Substitutions in a minibinder against a DUF559 domain-containing protein

The surface that the binder covers on this DUF559 domain-containing protein from Sphingomonadales takes in the helix at the start of the chain, nearby loops and a helical patch toward the far end. It mixes hydrophobic side chains with polar and positively charged ones.

Target sequence: MSLPEVLLRQELRKKAAGARFRRQHPMGPYILDFYCAEAKLVIEVDGISHDMGDRAERDEARDAWLKEQGLKVHRISAKDVLRDPVAVADSIRRLCEERG

Starting minibinder, 93 residues: GLSEAELRRAHRQFEAVFGVLDDLDEPDPSEEDAEYRRNAYRIVAGASPETRRYFRERYEQFEREIIREFEPSPEVRASMRRFRRKLRRLLRQ

Predicted structure:
């Protein structure tokens, strides 16, 4: 896990009432950053340093496949997490409550 | 030093180790979290002195870059210092 992912997990664990997030969750051909089964929600953190290549095309295929599984993909900037992980976690929890 | 391939492997191993630092003190981890911990301990136990040095230097370099680029809050800075201490402790074992 990257630093933004660890910081976000730290905050998501603090108030996990009702919504549980699994980290590095395997699903089909993919590994998801965070997954909440109750809300059918996938959280993907865009890193500061990314792997090379055709990232945009792979993201589109990944998102399409995940949508076919009935999942919503919510992407979060690493910058936003680094500046205020508490606010990001609160936003995610509210999204889970709306969907749960 | 490390070859390009060895550096990529060391980086993946670093991310696996770093990913467990926050919950090493958890007294009753889930089986999934316990497996992540065991894997991190295996990585550290098998790490060469060069790989251990890479883990320390990579984190410190990343910490400096994050502070400079994003001016993180005092709370995030405190977490980064805590993770550095946990990493150093883990690498001494």

All structures and binding outcomes here are computed, not measured. Each design makes substitutions in the working design, the best binder so far, and is compared with it.

Is the design with E15N, G19S and F70V likely to gain or lose affinity for the target?

Prediction: Likely neither; affinity probably holds. Binder helix 1 loses a negative charge and gains a hydroxyl, while helix 3 trades an aromatic ring for a small branched side chain. Neither this design nor the starting one can be placed reliably on the target, and the start remains the working design.

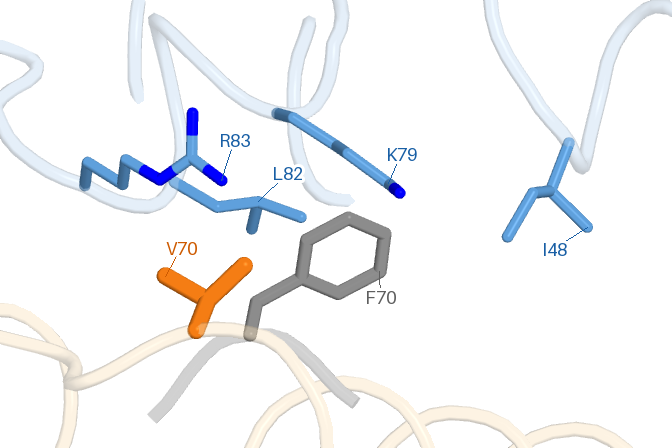
F70V is shown with the old side chain in gray, the new one in orange, and target Ile48, Lys79, Leu82 and Arg83 in blue. Only one of the repeated predictions is pictured each time, with dashes for its possible hydrogen bonds; the description keeps to bonds found in a majority of the models.

Do F18A, F70E and S73A weaken or strengthen binding?

Prediction: They weaken it. The binder loses aromatic rings from helices 1 and 3 and a hydroxyl from a loop. Giving up hydrophobic surface may be the cost, but there is no dependable binding position to check this against.

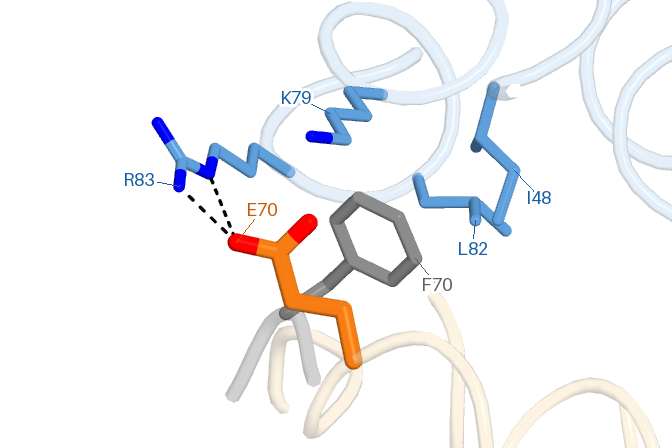
F70E is shown with target Ile48, Lys79, Leu82 and Arg83.

Do E15Y and D23K sacrifice binding strength?

Prediction: Yes, modelled strength falls. An acid in binder helix 1 becomes aromatic, and one in the following loop becomes positive. That could suit an arginine-rich surface poorly, though the binder's placement remains uncertain.

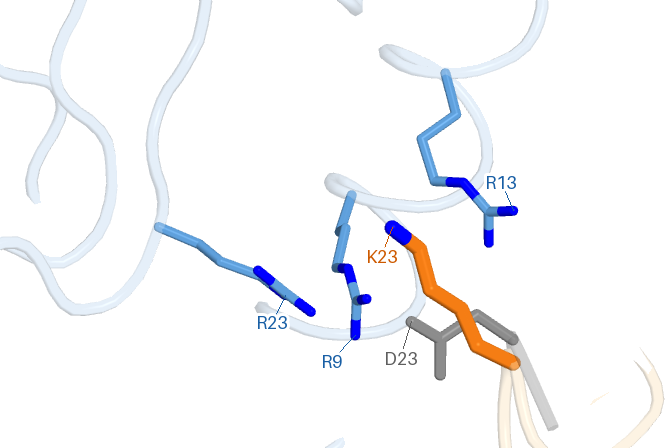
D23K is shown with target Arg9, Arg13 and Arg23.

Is it true or false that R38E, F70N and R82A strengthen binding?

Prediction: False; binding is expected to weaken. Binder helices 2 and 4 each lose an arginine, and a ring in helix 3 becomes a polar amide. No reliable contacts are available to explain the decline.

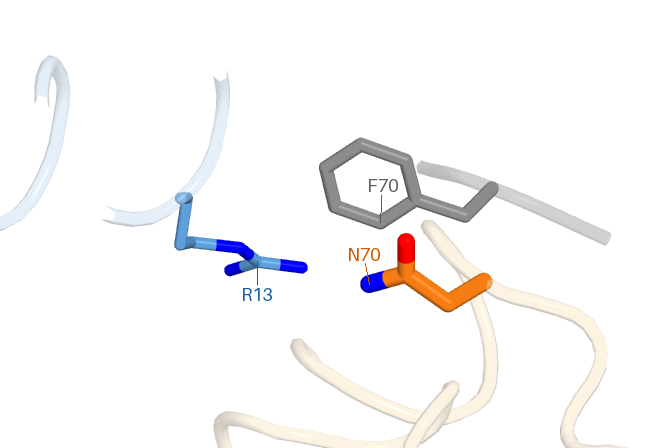
F70N is shown with target Arg13, with the old binder laid onto the new pose.

Where does the design with D22T, E32K and Y36Q belong: stronger binder, weaker binder or no change?

Prediction: Weaker binder. A binder loop loses an acid, while helix 2 has a charge reversed and a ring removed. The more positive binder may be less welcome near the target's arginines, an inference from charge alone.

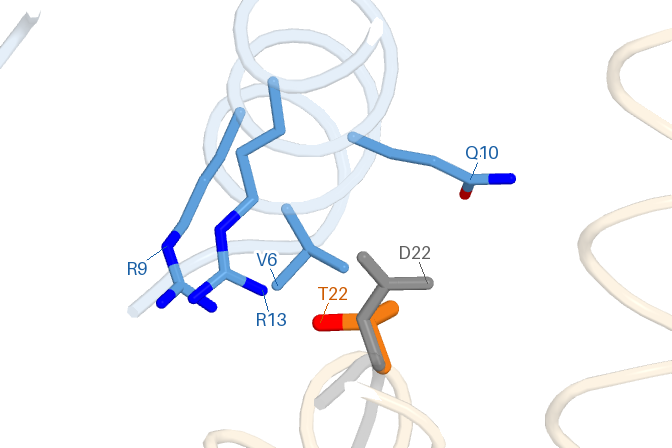
D22T is shown with target Val6, Arg9, Gln10 and Arg13.

How does the design with D22N and D33W bind compared with the working design?

Prediction: It binds more weakly. The binder gives up two acids, one in a loop for a neutral amide and one in helix 2 for a bulky indole. Lost negative charge may again matter, but the contacts are unresolved.

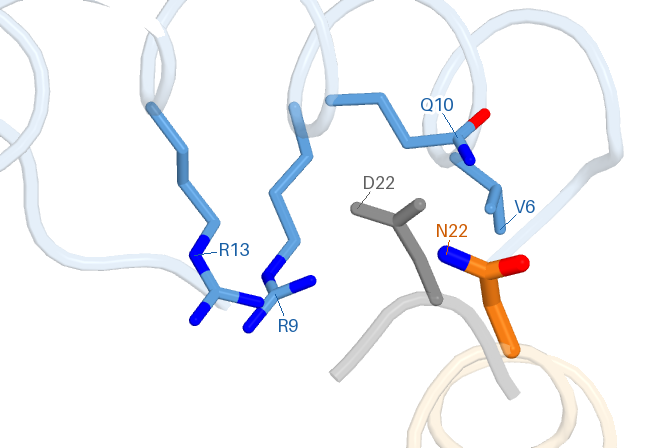
D22N is shown with target Val6, Arg9, Gln10 and Arg13.

Is the design with D22L and F83D likely to gain or lose affinity?

Prediction: Likely to lose it. A loop acid of the binder turns hydrophobic, and a ring in helix 4 becomes an acid, which would be costly to bury. Without a trustworthy arrangement of the two proteins, the cause stays open.

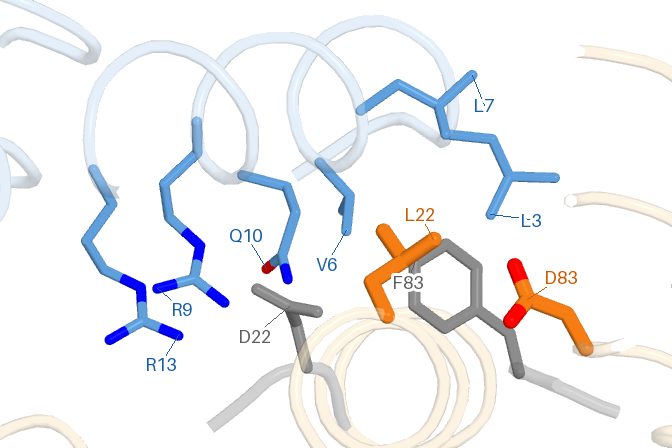
D22L and F83D are shown with target Leu3, Val6, Leu7, Arg9, Gln10 and Arg13.

Do D22N and F83Y weaken or strengthen binding?

Prediction: They weaken it. Both roughly preserve shape, removing a charge from the binder loop and adding a hydroxyl in helix 4. Every design so far that replaces binder Asp22 fares worse, though none changes it alone or has a settled position on the target.

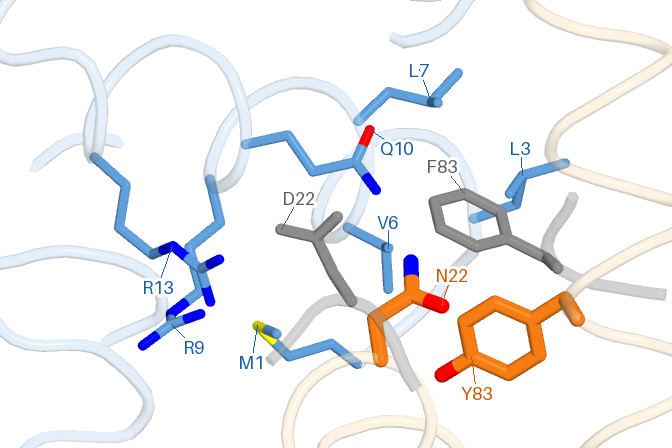
F83Y and D22N are shown with target Met1, Leu3, Val6, Leu7, Arg9, Gln10 and Arg13.

Do F18L, D23E and E65Q sacrifice binding strength?

Prediction: No, computed strength improves greatly, and this becomes the working design. The binder now takes a well-defined position, with its loop residue Glu23 forming salt bridges to target Arg9 and Arg23. Leu18 in binder helix 1 only grazes target Met1, Leu3 and Val6, and Gln65 in helix 3 just brushes target Ile48. The smaller leucine may let the binder settle where phenylalanine does not, but the three substitutions arrive together and none can take sole credit.

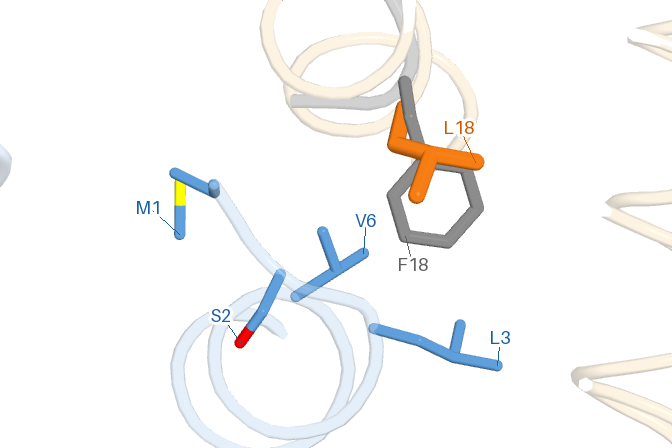
F18L is shown with target Met1, Ser2, Leu3 and Val6.

Is it true or false that E15D, D33L and S73Y strengthen binding?

Prediction: False; modelled binding gets far weaker, and the binder loses its defined position. In the working design, Glu15 in helix 1 rests against target Met1, and their backbones share a hydrogen bond. Binder Asp33 in helix 2 pairs with target Arg9 and Arg23, while binder loop residue Ser73 scarcely reaches target Arg83. Leucine cannot make those salt bridges, which plausibly accounts for part of the loss.

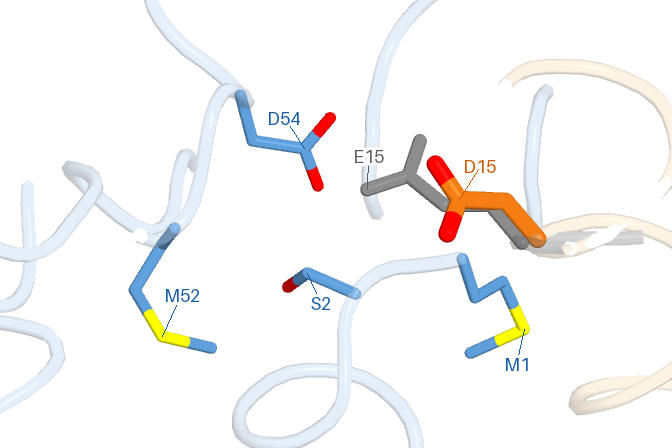
E15D is shown with target Met1, Ser2, Met52 and Asp54, with the variant laid onto the earlier design's pose.

Where does the design with D33W and Y59T belong: stronger binder, weaker binder or no change?

Prediction: Much weaker binder. Binder Trp33 lies against target Arg23 but forms neither of the aspartate's salt bridges. In helix 3, Thr59 lacks the tyrosine's contact with target Leu3. The binder shifts, bringing its Phe14, Leu18 and Asp22 against target Leu3, Val6 and Arg9, respectively. Meanwhile its Tyr36 loses packing and a hydrogen bond with target Arg23, and its Ile66 leaves target Leu3. The new contacts appear to be poor compensation.

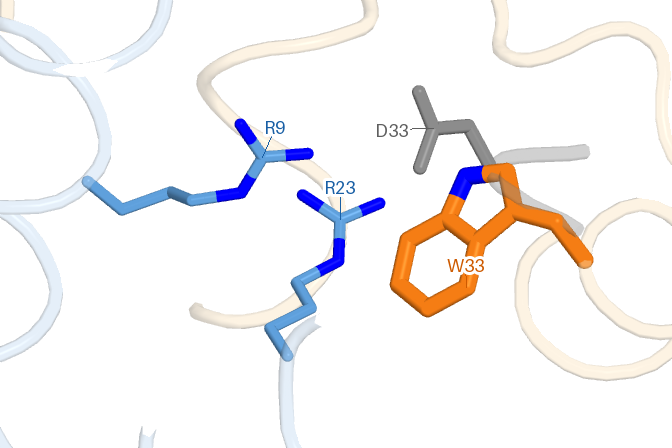
D33W is shown with target Arg9 and Arg23.

How does the design with E23D and F62L bind compared with the working design?

Prediction: It binds more tightly, and both substitutions are carried forward. Leu62 in binder helix 3 nestles against target Leu3, whereas Phe62 has no lasting target contact. Binder position 23, back to its starting aspartate, keeps the salt bridge to target Arg9 and trades the one to target Arg23 for packing against target Arg13. Binder Asp22 gains packing with target Val6, a salt bridge to target Arg9 and a backbone hydrogen bond to target Arg13. The benefit could come from the hydrophobic fit, a better-seated loop or both.

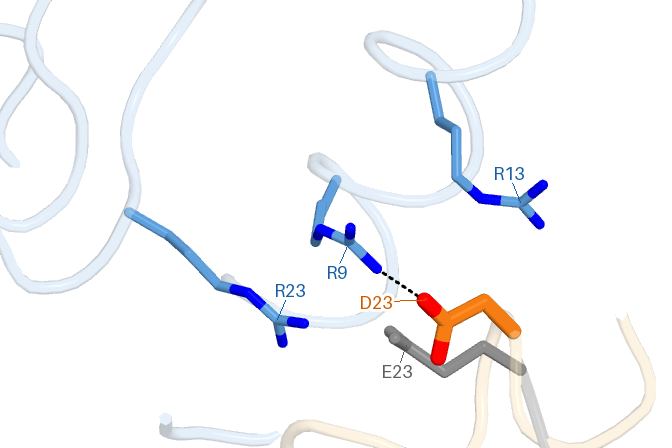
E23D is shown with target Arg9, Arg13 and Arg23.

Is the design with L18Y and I66F likely to gain or lose affinity?

Prediction: Likely to lose a great deal, with no reliable placement left. In the working design, Leu18 lightly touches the start of the target chain, and Ile66 in helix 3 fits among target Leu3, Ile48 and Leu82. A larger ring at either position may crowd the interface. That reading agrees with the uncertain placement of all the designs carrying Phe18.

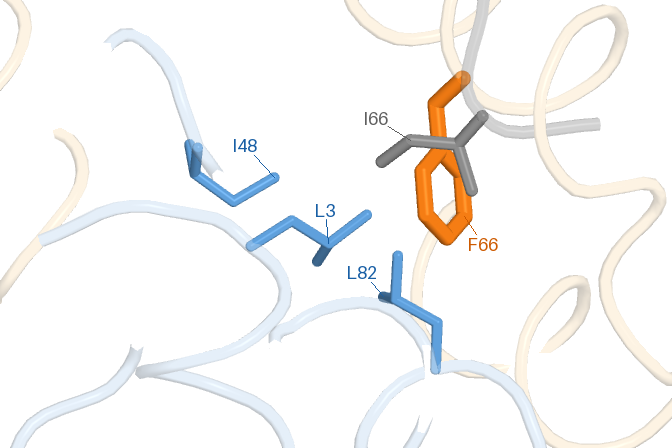
I66F is shown with target Leu3, Ile48 and Leu82.

Do D22E and S79T weaken or strengthen binding?

Prediction: They weaken it. Binder Glu22 still touches target Val6 and Gln10 and pairs with target Arg13, but loses the backbone hydrogen bond there and its contacts with target Arg9. In helix 4, Thr79 leans on target Leu7 in place of the serine's hydrogen bond to target Gln10. Binder Glu26 also loses its salt bridge to target Arg13, and binder Phe83 its packing with target Leu7. Each substitution adds only one carbon, suggesting that geometry matters here as well as chemical type.

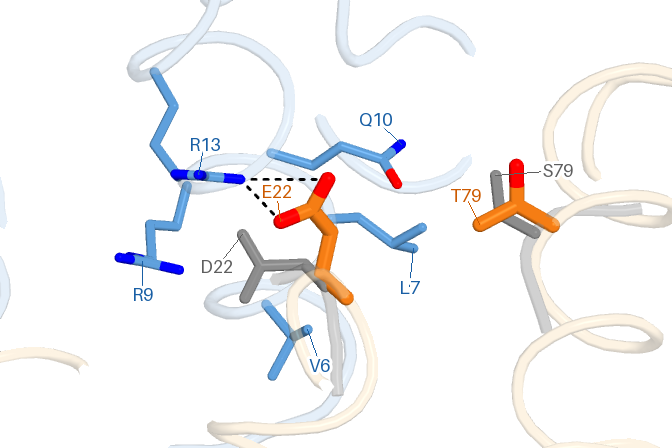
D22E and S79T are shown with target Val6, Leu7, Arg9, Gln10 and Arg13.

Do L62H and I66M sacrifice binding strength?

Prediction: Yes, computed strength drops. Binder His62 keeps the contact with target Leu3 but is more polar than leucine. Binder Met66 holds on to target Leu82 and reaches target Pro4 while leaving target Leu3 and Ile48, and binder Leu18 picks up target Ser2. Branched, nonpolar side chains seem to fit this patch better.

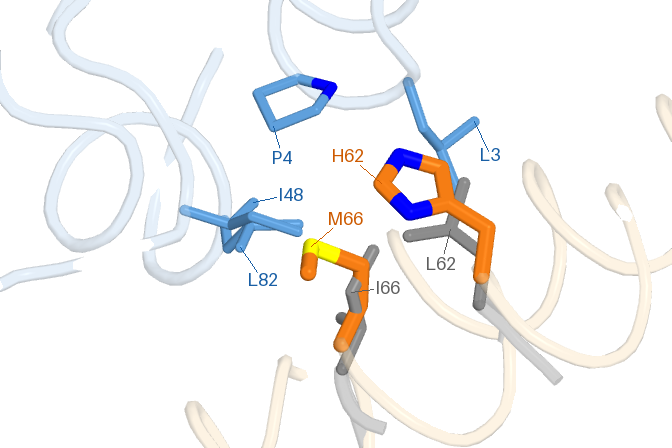
I66M and L62H are shown with target Leu3, Pro4, Ile48 and Leu82.

Is it true or false that E71M and R82T strengthen binding?

Prediction: False; modelled binding is essentially unchanged, and the working design stays. Binder Glu71, in a loop, only skims target Arg83, as Arg82 in helix 4 does target Gln10. Neither replacement keeps a steady contact, so these light touches probably contribute little.

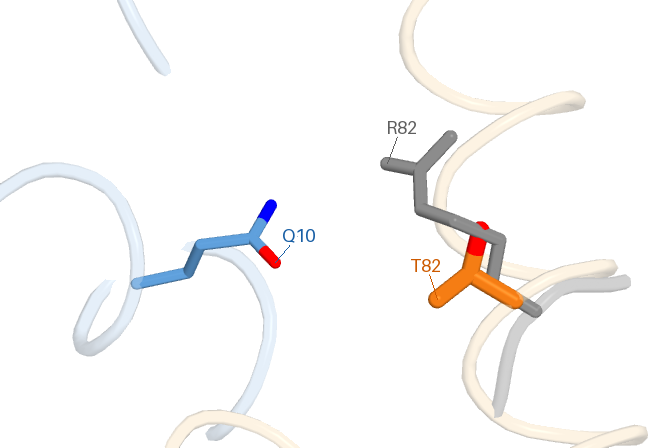
R82T is shown with target Gln10.

The best design overall differs from the start by F18L, F62L and E65Q, and it is predicted to bind far better.

Final sequence: GLSEAELRRAHRQFEAVLGVLDDLDEPDPSEEDAEYRRNAYRIVAGASPETRRYFRERYEQLERQIIREFEPSPEVRASMRRFRRKLRRLLRQ

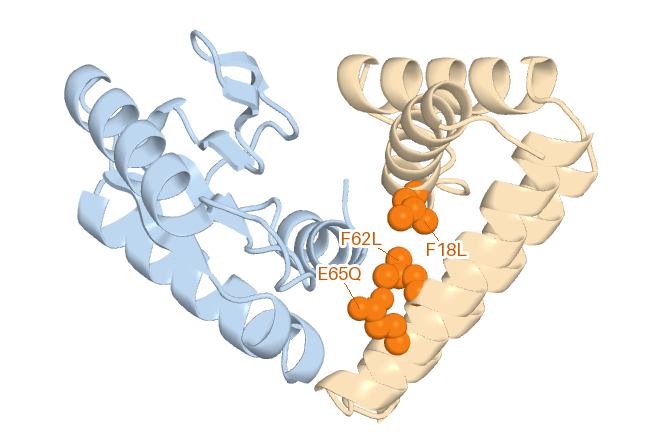
The final complex is shown with the target in pale blue, the binder in pale orange and the side chains that differ from the start as orange spheres.

What does this target want from a binder?

The predictions favor acids facing its arginines. Binder Asp22, Asp23 and Glu26 between them engage target Arg9 and Arg13, binder Glu32 pairs with target Arg22, and binder Asp33 bridges target Arg9 and Arg23. Hydrogen bonds add to these, from binder Tyr36 and the Gly19 backbone to target Arg23, from the binder Glu15 backbone to target Met1, and from the small binder Ser79 to target Gln10.

They also favor a closely fitted hydrophobic patch. Binder Tyr59, Leu62, Ile66, Met80 and Phe83 surround target Leu3, while binder Phe70 and Val76 extend the cover around target Leu82. The preferred side chains are leucine at binder positions 18 and 62 and isoleucine at 66.

Since no design isolates a single substitution, the cautions are inferences. The predictions lean against aromatic rings at binder positions 18, 62 and 66, against removing the acids at 22 and 33, and against enlarging Asp22 and Ser79 together.